The starting design is a 116-residue nanobody (VHH) that sits with all three CDR loops against a largely helical face of RelE from Flavobacteriaceae, the mRNA-degrading toxin of the RelBE toxin-antitoxin system. Every structure and binding outcome here is a computational prediction, and none comes from an assay.

Target sequence: MIVEYSKMFLKDIQKISDNTLKKQLLESINLFKNAYSLLEVPNIKKLKGHPEAYRFRLGKYRLGFYYNGKKIEMERFVKRENIYKLFP

Starting nanobody: QLQLVESGGGLVQAGGSMRLSCAASGTISFYVTGWHRQAPGKQRELVAKILHDGTEYDDSVKGRFTISRDNTKNTVYLQMNSLKVEDTAVYYCAAGFILEDRPTYWGQGTQVTVSS

In silico complex, binder last:
């Protein structure tokens, strides 16, 4: 799948100092890139009431993204307690 | 695949200035982009890199060199002022995804020679 990144997503991930978390996130992004569809990606939840909005679980963190059937737009990467107020 | 092409190198007198440019074949807005240099007989070393909202410089060039980029032109610049003979090297443009430890894409390099 084609993966694009918002400015806010880039700001979120620039703050990461934990090398293990950086590596885990990079592996997850590569999983999205290499997958044919979201069905191949574990730990995803579609957000009811929000067209094309999904979240992916990575430990204590949540990856908020949009998916239109071909392209993924990475929007936020924040702690689980913050995702609901920041994404969508 | 991202391709990087450096330009602007050459011969300059010590104390002089020079501007390097790096043209990318595609979008660089989500890459960490930067410059490395390799002096004769030395290992390649980081000179400067530009993150989404920040810059980082090697201590030997702080206050003398400025990195910038134009995301609309997919171009990275290195303004080099107060050049010293020890700045003589091949300068390489580099790019990598923000979560990677090291650059994935490299230019072929441009020679900078500082004469006394």

Numbering is sequential along each chain, with no antibody scheme applied. In CDR1, Phe30 rests on the target's Tyr5. In CDR2, His52 lies against target Lys7, Leu10 and Lys11, while Asp53 hydrogen-bonds to target Gln14. In CDR3, Phe97 meets the target's Tyr5, Leu26 and Ile29, Ile98 its Ile13 and Gln14, Leu99 its Ile13, Lys22, Leu25 and Leu26, and Glu100 its Leu26. All mutations are in the nanobody, and each trial is made from and compared with the best design so far, which I'll call the parent sequence.

Trial 1 is Leu99Trp, and the variant's predicted affinity for the target decreases. Leu99 normally nestles among the target's Ile13, Lys22, Leu25 and Leu26, a mostly hydrophobic patch formed by helices. With tryptophan there is no reliable pose to inspect, but a reasonable inference is that the rigid indole is too bulky for a space that suits leucine.

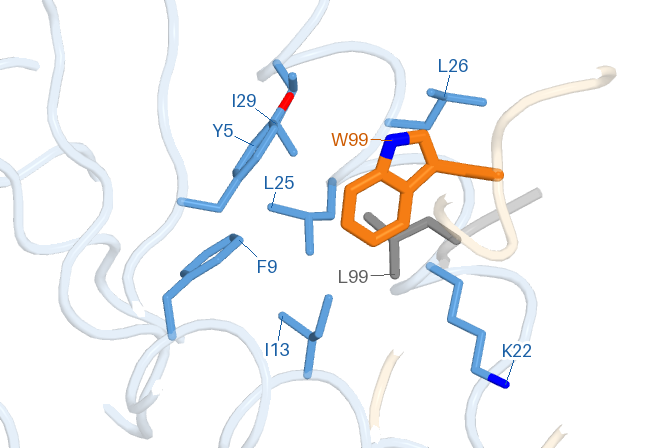
Leu99Trp near target Ile13, Lys22, Leu25 and Leu26, with the old side chain in gray, the new one in orange and the target's residues in blue. The close-ups each come from a single predicted structure, whose polar contacts are dashed; the discussion ignores those that don't recur across predictions.

Trial 2 combines Phe30Arg and Asp53Phe, and the variant is predicted to bind less avidly than the parent sequence. One mutation puts a charge where a ring rested on target Tyr5, and the other removes the carboxylate from the residue that hydrogen-bonded to target Gln14. The new complex is too uncertain to interpret, and neither mutation can be blamed individually.

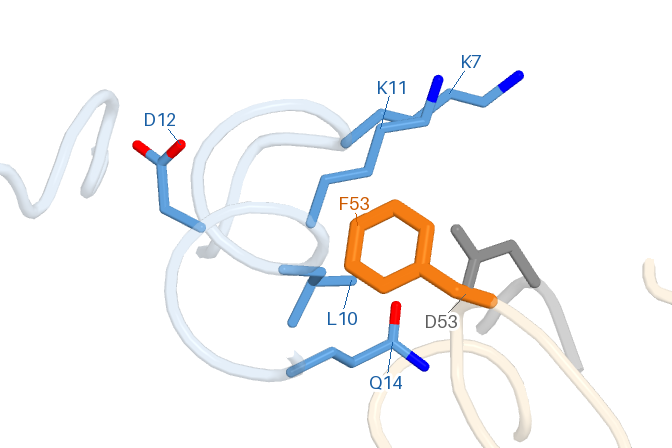
Asp53Phe near target Lys7, Lys11 and Gln14, with the variant laid onto the earlier design's pose.

In trial 3, the computed outcome of Phe97Glu is a less stable complex. The phenylalanine bridges Tyr5, on a target strand, and Leu26 and Ile29, on a target helix. The model cannot place the variant with confidence, though the likely problem is familiar: a carboxylate is costly to strip of water, and these largely nonpolar neighbours offer little in return.

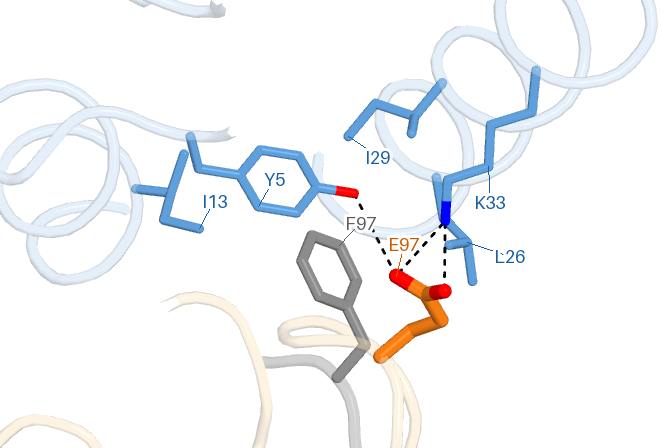
Phe97Glu with target Tyr5, Leu26, Ile29 and Lys33.

Trial 4 pairs Phe30Ser with Gly54Asp, which is predicted to benefit binding. Ser30 still contacts target Tyr5 despite its smaller size. Gly54 had no steady partner, whereas Asp54 hydrogen-bonds to target Gln14, and the neighbouring Asp53 gives up its own bond to that residue. The glutamine's amide may be easier to reach from position 54, but the gain could come from either mutation. Both go into the parent sequence.

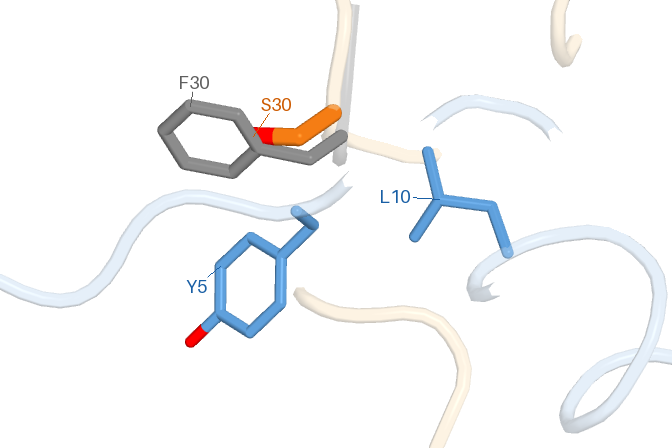
Phe30Ser beside target Tyr5 and Leu10.

Trial 5 changes the binder by Ser29Thr, with no net effect expected on binding. Serine only grazes target Leu10, and threonine does the same, so an extra methyl group seems too little to engage that surface. Elsewhere the binder's Leu99 loses its contact with target Lys22, at no evident cost. The parent sequence keeps Ser29.

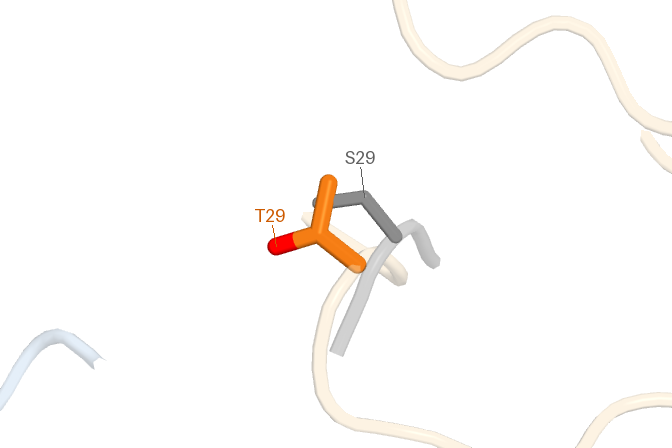
Ser29Thr, with no target residue close enough to be drawn.

Trial 6 is Leu99Asn, and per the model, binding moves sharply downward. Asparagine is not far from leucine in size, but it offers a polar amide to the patch around target Ile13, Leu25 and Leu26. No dependable pose emerges. Presumably the amide finds few hydrogen-bond partners there and cannot replace leucine's hydrophobic packing.

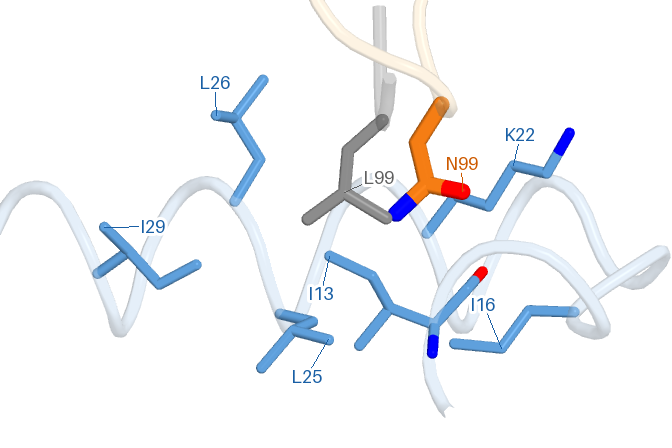
Leu99Asn near target Ile13, Leu25 and Leu26, with the variant superimposed on the earlier design's pose.

With Phe97Val in trial 7, predicted affinity falls steeply. Valine keeps the position hydrophobic, but it is much shorter than phenylalanine and probably cannot span the distance from target Tyr5 to Leu26 and Ile29. That reading rests on the parent's contacts, since the variant's placement is unresolved.

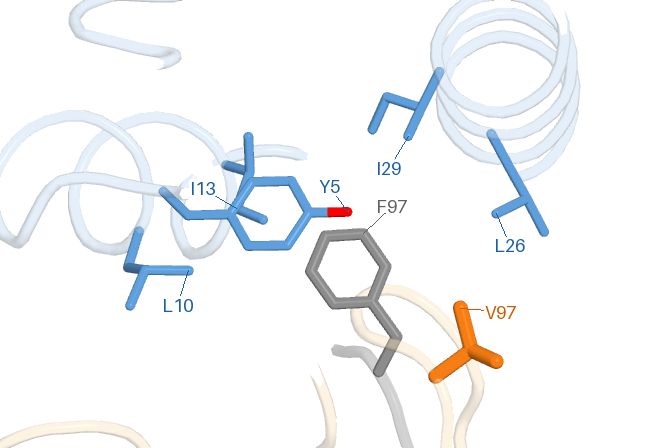
Phe97Val among target Tyr5, Leu10, Ile13, Leu26 and Ile29.

The Phe97Ile variant of trial 8 is expected to bind far less avidly than the parent sequence. It too lacks a trustworthy pose, so one more carbon than valine brings no rescue. Both residues branch close to the backbone and have no flat aromatic face, which suggests that the site beside target Tyr5 selects for shape as well as hydrophobicity.

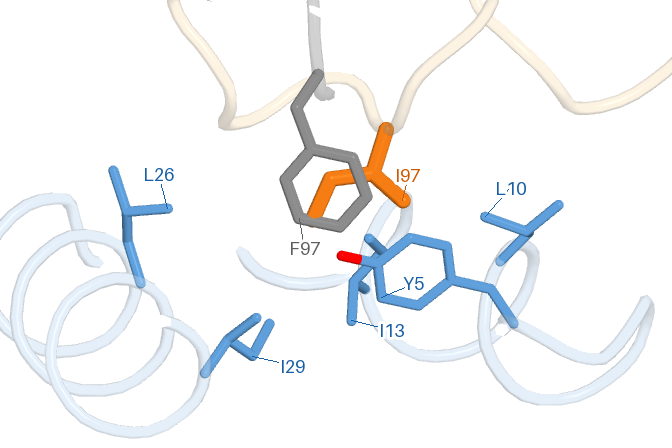
Phe97Ile with target Tyr5, Leu26 and Ile29 nearby.

Trial 9 makes Phe97Leu and Leu99Arg together, and the modelled outcome is a greatly destabilized complex. Both original residues touch target Leu26, so the same hydrophobic patch loses an aromatic partner and is offered a charge. The variant settles into no clear binding mode, and the pairing leaves open how leucine alone would do at position 97.

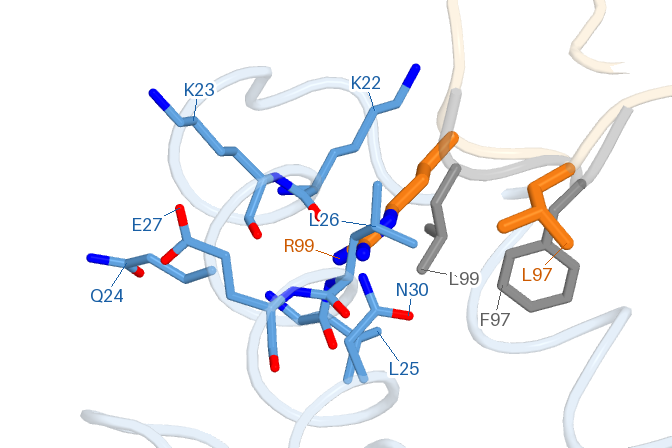
Leu99Arg and Phe97Leu near target Lys22, Leu25 and Leu26, with the variant laid onto the earlier design's pose.

In trial 10, Leu99Ala is predicted to be very harmful to binding. Alanine trims away the branched end of a side chain that lay against target Ile13, Lys22, Leu25 and Leu26. The resulting arrangement is uncertain, but since alanine adds neither bulk nor polarity, the loss suggests that leucine's packing is valuable in itself.

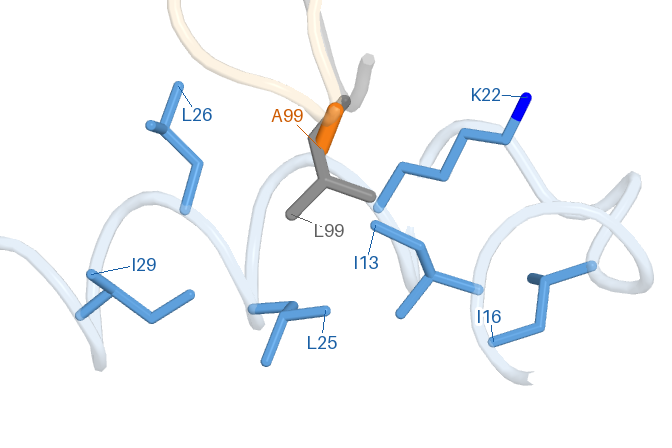
Leu99Ala facing target Ile13, Lys22, Leu25 and Leu26.

Trial 11 changes the binder by Phe97Arg, and what follows is a severe impairment of computed binding. Arginine has length and a planar end group, but it is flexible and charged, probably a poor match for target Leu26 and Ile29. Although it could in principle stack on target Tyr5, the model yields no convincing pose to support that.

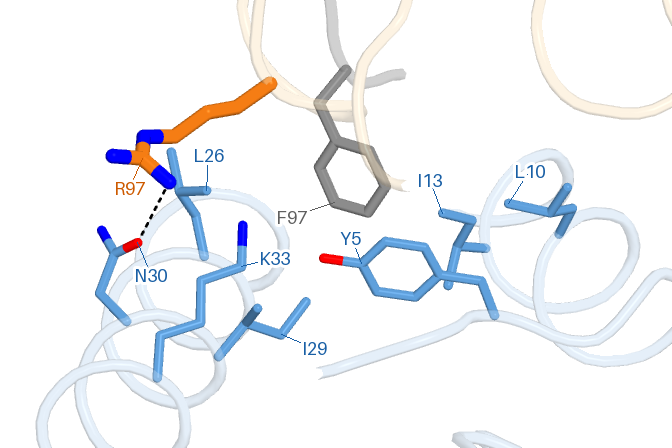
Phe97Arg near target Tyr5, Leu26, Ile29, Asn30 and Lys33.

After Leu51Thr in trial 12, modelled binding moves neither up nor down to any real extent. Leu51 only brushes target Gln14, while threonine forms a hydrogen bond to it. A new hydrogen bond need not be a net gain, perhaps because both partners give up bonds to water to make it. Leu51 stays in the parent sequence.

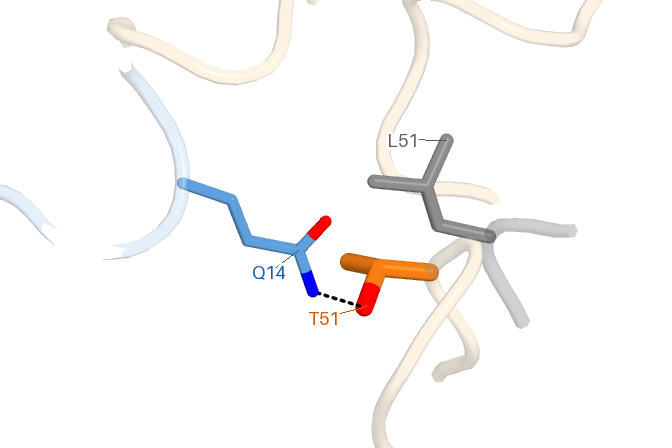
Leu51Thr next to target Gln14.

Trial 13 is Ser29Trp, and predicted affinity increases. Where serine hardly reached target Leu10, tryptophan lies against both Lys7 and Leu10 and hydrogen-bonds to the backbone of target Tyr5. The indole seems well suited here, with a broad face to cover leucine and the hydrocarbon stem of lysine, plus an NH that can donate a hydrogen bond. Trp29 joins the parent sequence.

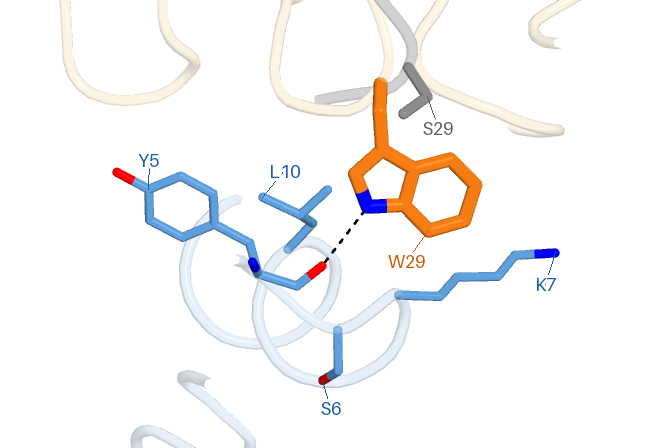
Ser29Trp with target Tyr5, Ser6, Lys7 and Leu10.

Trial 14 combines Ser30Pro and Leu99Arg, giving a variant expected to bind much less avidly than the parent sequence. Proline may distort CDR1 where Ser30 meets target Tyr5, and arginine brings a charge to the patch around target Leu25 and Leu26. Earlier results at position 99 make arginine a suspect, but with two mutations and no credible pose, the effects cannot be separated.

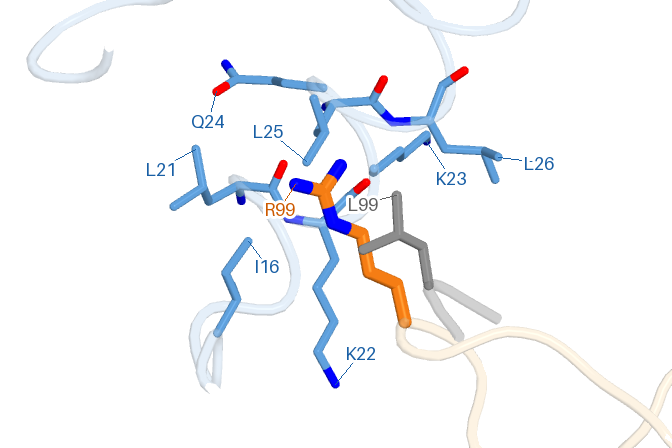
Leu99Arg near target Lys22, Leu25 and Leu26, with the variant overlaid on the earlier design's pose.

In trial 15, the predicted outcome of Leu99Met is strong destabilization of the complex. This is usually a conservative swap, yet the model can no longer position the binder reliably, and the contacts do not explain so large a loss. Possibly the space among target Ile13, Leu25 and Leu26 fits leucine's forked tip much better than an unbranched, flexible chain.

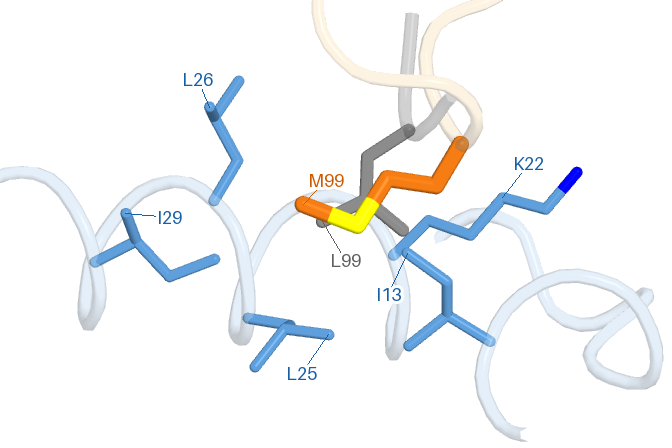
Leu99Met among target Ile13, Lys22, Leu25, Leu26 and Ile29.

Trial 16, Trp29Ile, is computed to be harmful to binding. The hydrogen bond to the backbone of target Tyr5 and the packing against Lys7 both disappear, leaving a glancing contact with target Leu10. Isoleucine thus resembles serine and threonine at this position, which suggests that tryptophan's reach and ring chemistry matter more than hydrophobicity alone.

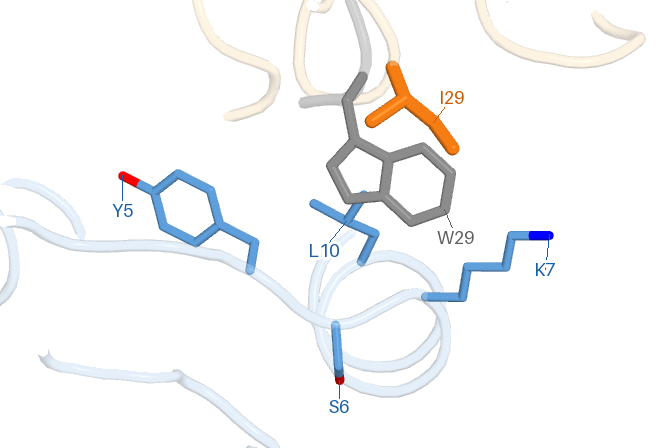
Trp29Ile beside target Tyr5, Ser6, Lys7 and Leu10.

Trial 17 changes the binder by Leu51Tyr, and a large impairment of binding is predicted to follow. In the current parent sequence Leu51 rests against target Gln14, while the variant has no well-defined placement. Since the smaller threonine was tolerated, the likeliest reading is that there is too little room for a tyrosine ring.

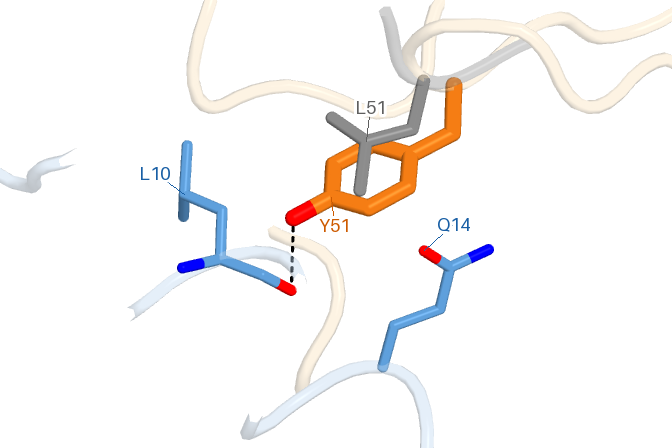
Leu51Tyr near target Leu10 and Gln14.

Trial 18 is His52Ile, and per the model, binding moves upward. In the parent sequence His52 now contacts only target Leu10, whereas isoleucine also reaches Lys7 and Lys11. An aliphatic side chain plausibly suits this surface of leucine and lysine stems better than a polar imidazole. Histidine touched the same residues in the starting design, so the quality of the fit may be what counts. Ile52 is carried forward.

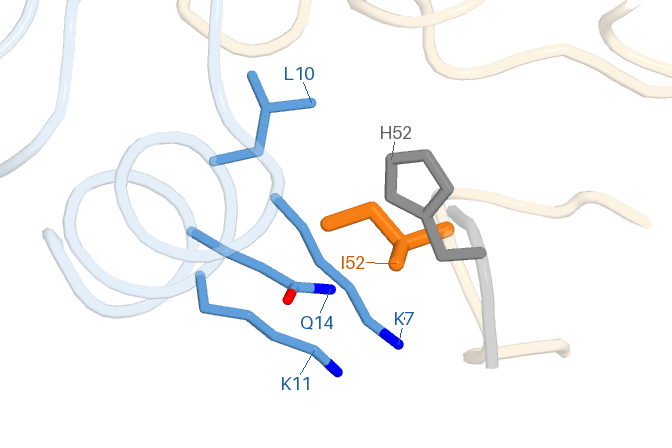
His52Ile with target Lys7, Leu10, Lys11 and Gln14.

Trial 19 pairs Ser30Asp with Glu100Lys, and predicted affinity drops a long way. Ser30 lay against target Tyr5, and Glu100 only skimmed target Leu26. A carboxylate may be unwelcome beside the tyrosine, or the new lysine may be repelled by this lysine-rich target. Without a firm pose or either single mutation, the cause stays open.

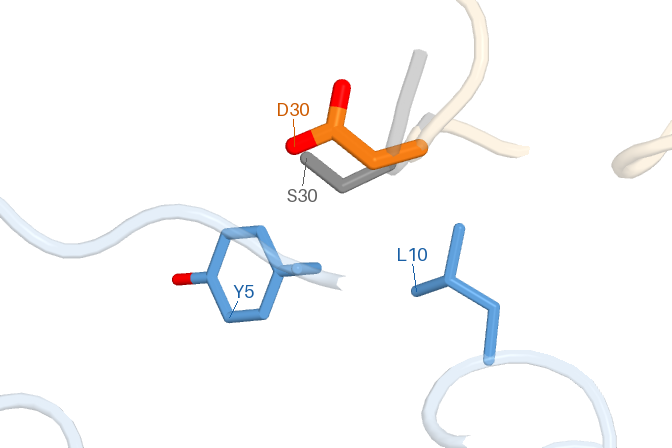
Ser30Asp near target Tyr5 and Leu10, with the variant laid onto the earlier design's pose.

The best design overall is the one from trial 18, carrying Ser29Trp, Phe30Ser, His52Ile and Gly54Asp. It is predicted to bind far better than the starting design, although confidence in its modelled interface is only moderate.

Final sequence: QLQLVESGGGLVQAGGSMRLSCAASGTIWSYVTGWHRQAPGKQRELVAKILIDDTEYDDSVKGRFTISRDNTKNTVYLQMNSLKVEDTAVYYCAAGFILEDRPTYWGQGTQVTVSS

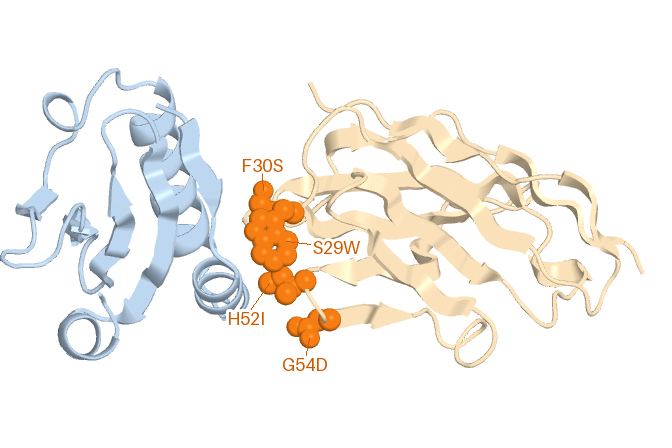
The whole final complex, with the target in pale blue, the binder in pale orange and the side chains that differ from the start as orange spheres.

For a binder against this face of RelE, the predictions favor a closely fitted hydrophobic CDR3. Phe97 covers the target's Tyr5, Leu26 and Ile29, and Leu99 fits among its Ile13, Lys22, Leu25 and Leu26. Every replacement tried at either position lowers predicted binding, including the hydrophobic ones, so the preference appears to be for phenylalanine and leucine specifically. Between them, Ile98 contacts target Leu10, Ile13 and Gln14, though its tolerance for change is untested.

Around that core, the predictions favor covering target Lys7 and Leu10 with a tryptophan at position 29, which also bonds to the target's backbone, and an aliphatic isoleucine at 52. Serine at 30, against target Tyr5, and aspartate at 54, bonded to target Gln14, are supported as a pair. Asp53 forms a salt bridge with target Lys7 in the final model, but no trial isolates its value. Position 51 accepts a modest side chain, either leucine or threonine.

The things to avoid, going by these models, are charge, polarity or a change of size or shape at 97 and 99, a bulky ring at 51, and side chains at 29 too short to reach target Lys7. Arginine, proline or aspartate at 30, phenylalanine at 53 and lysine at 100 also deserve caution, though each appears only alongside another mutation.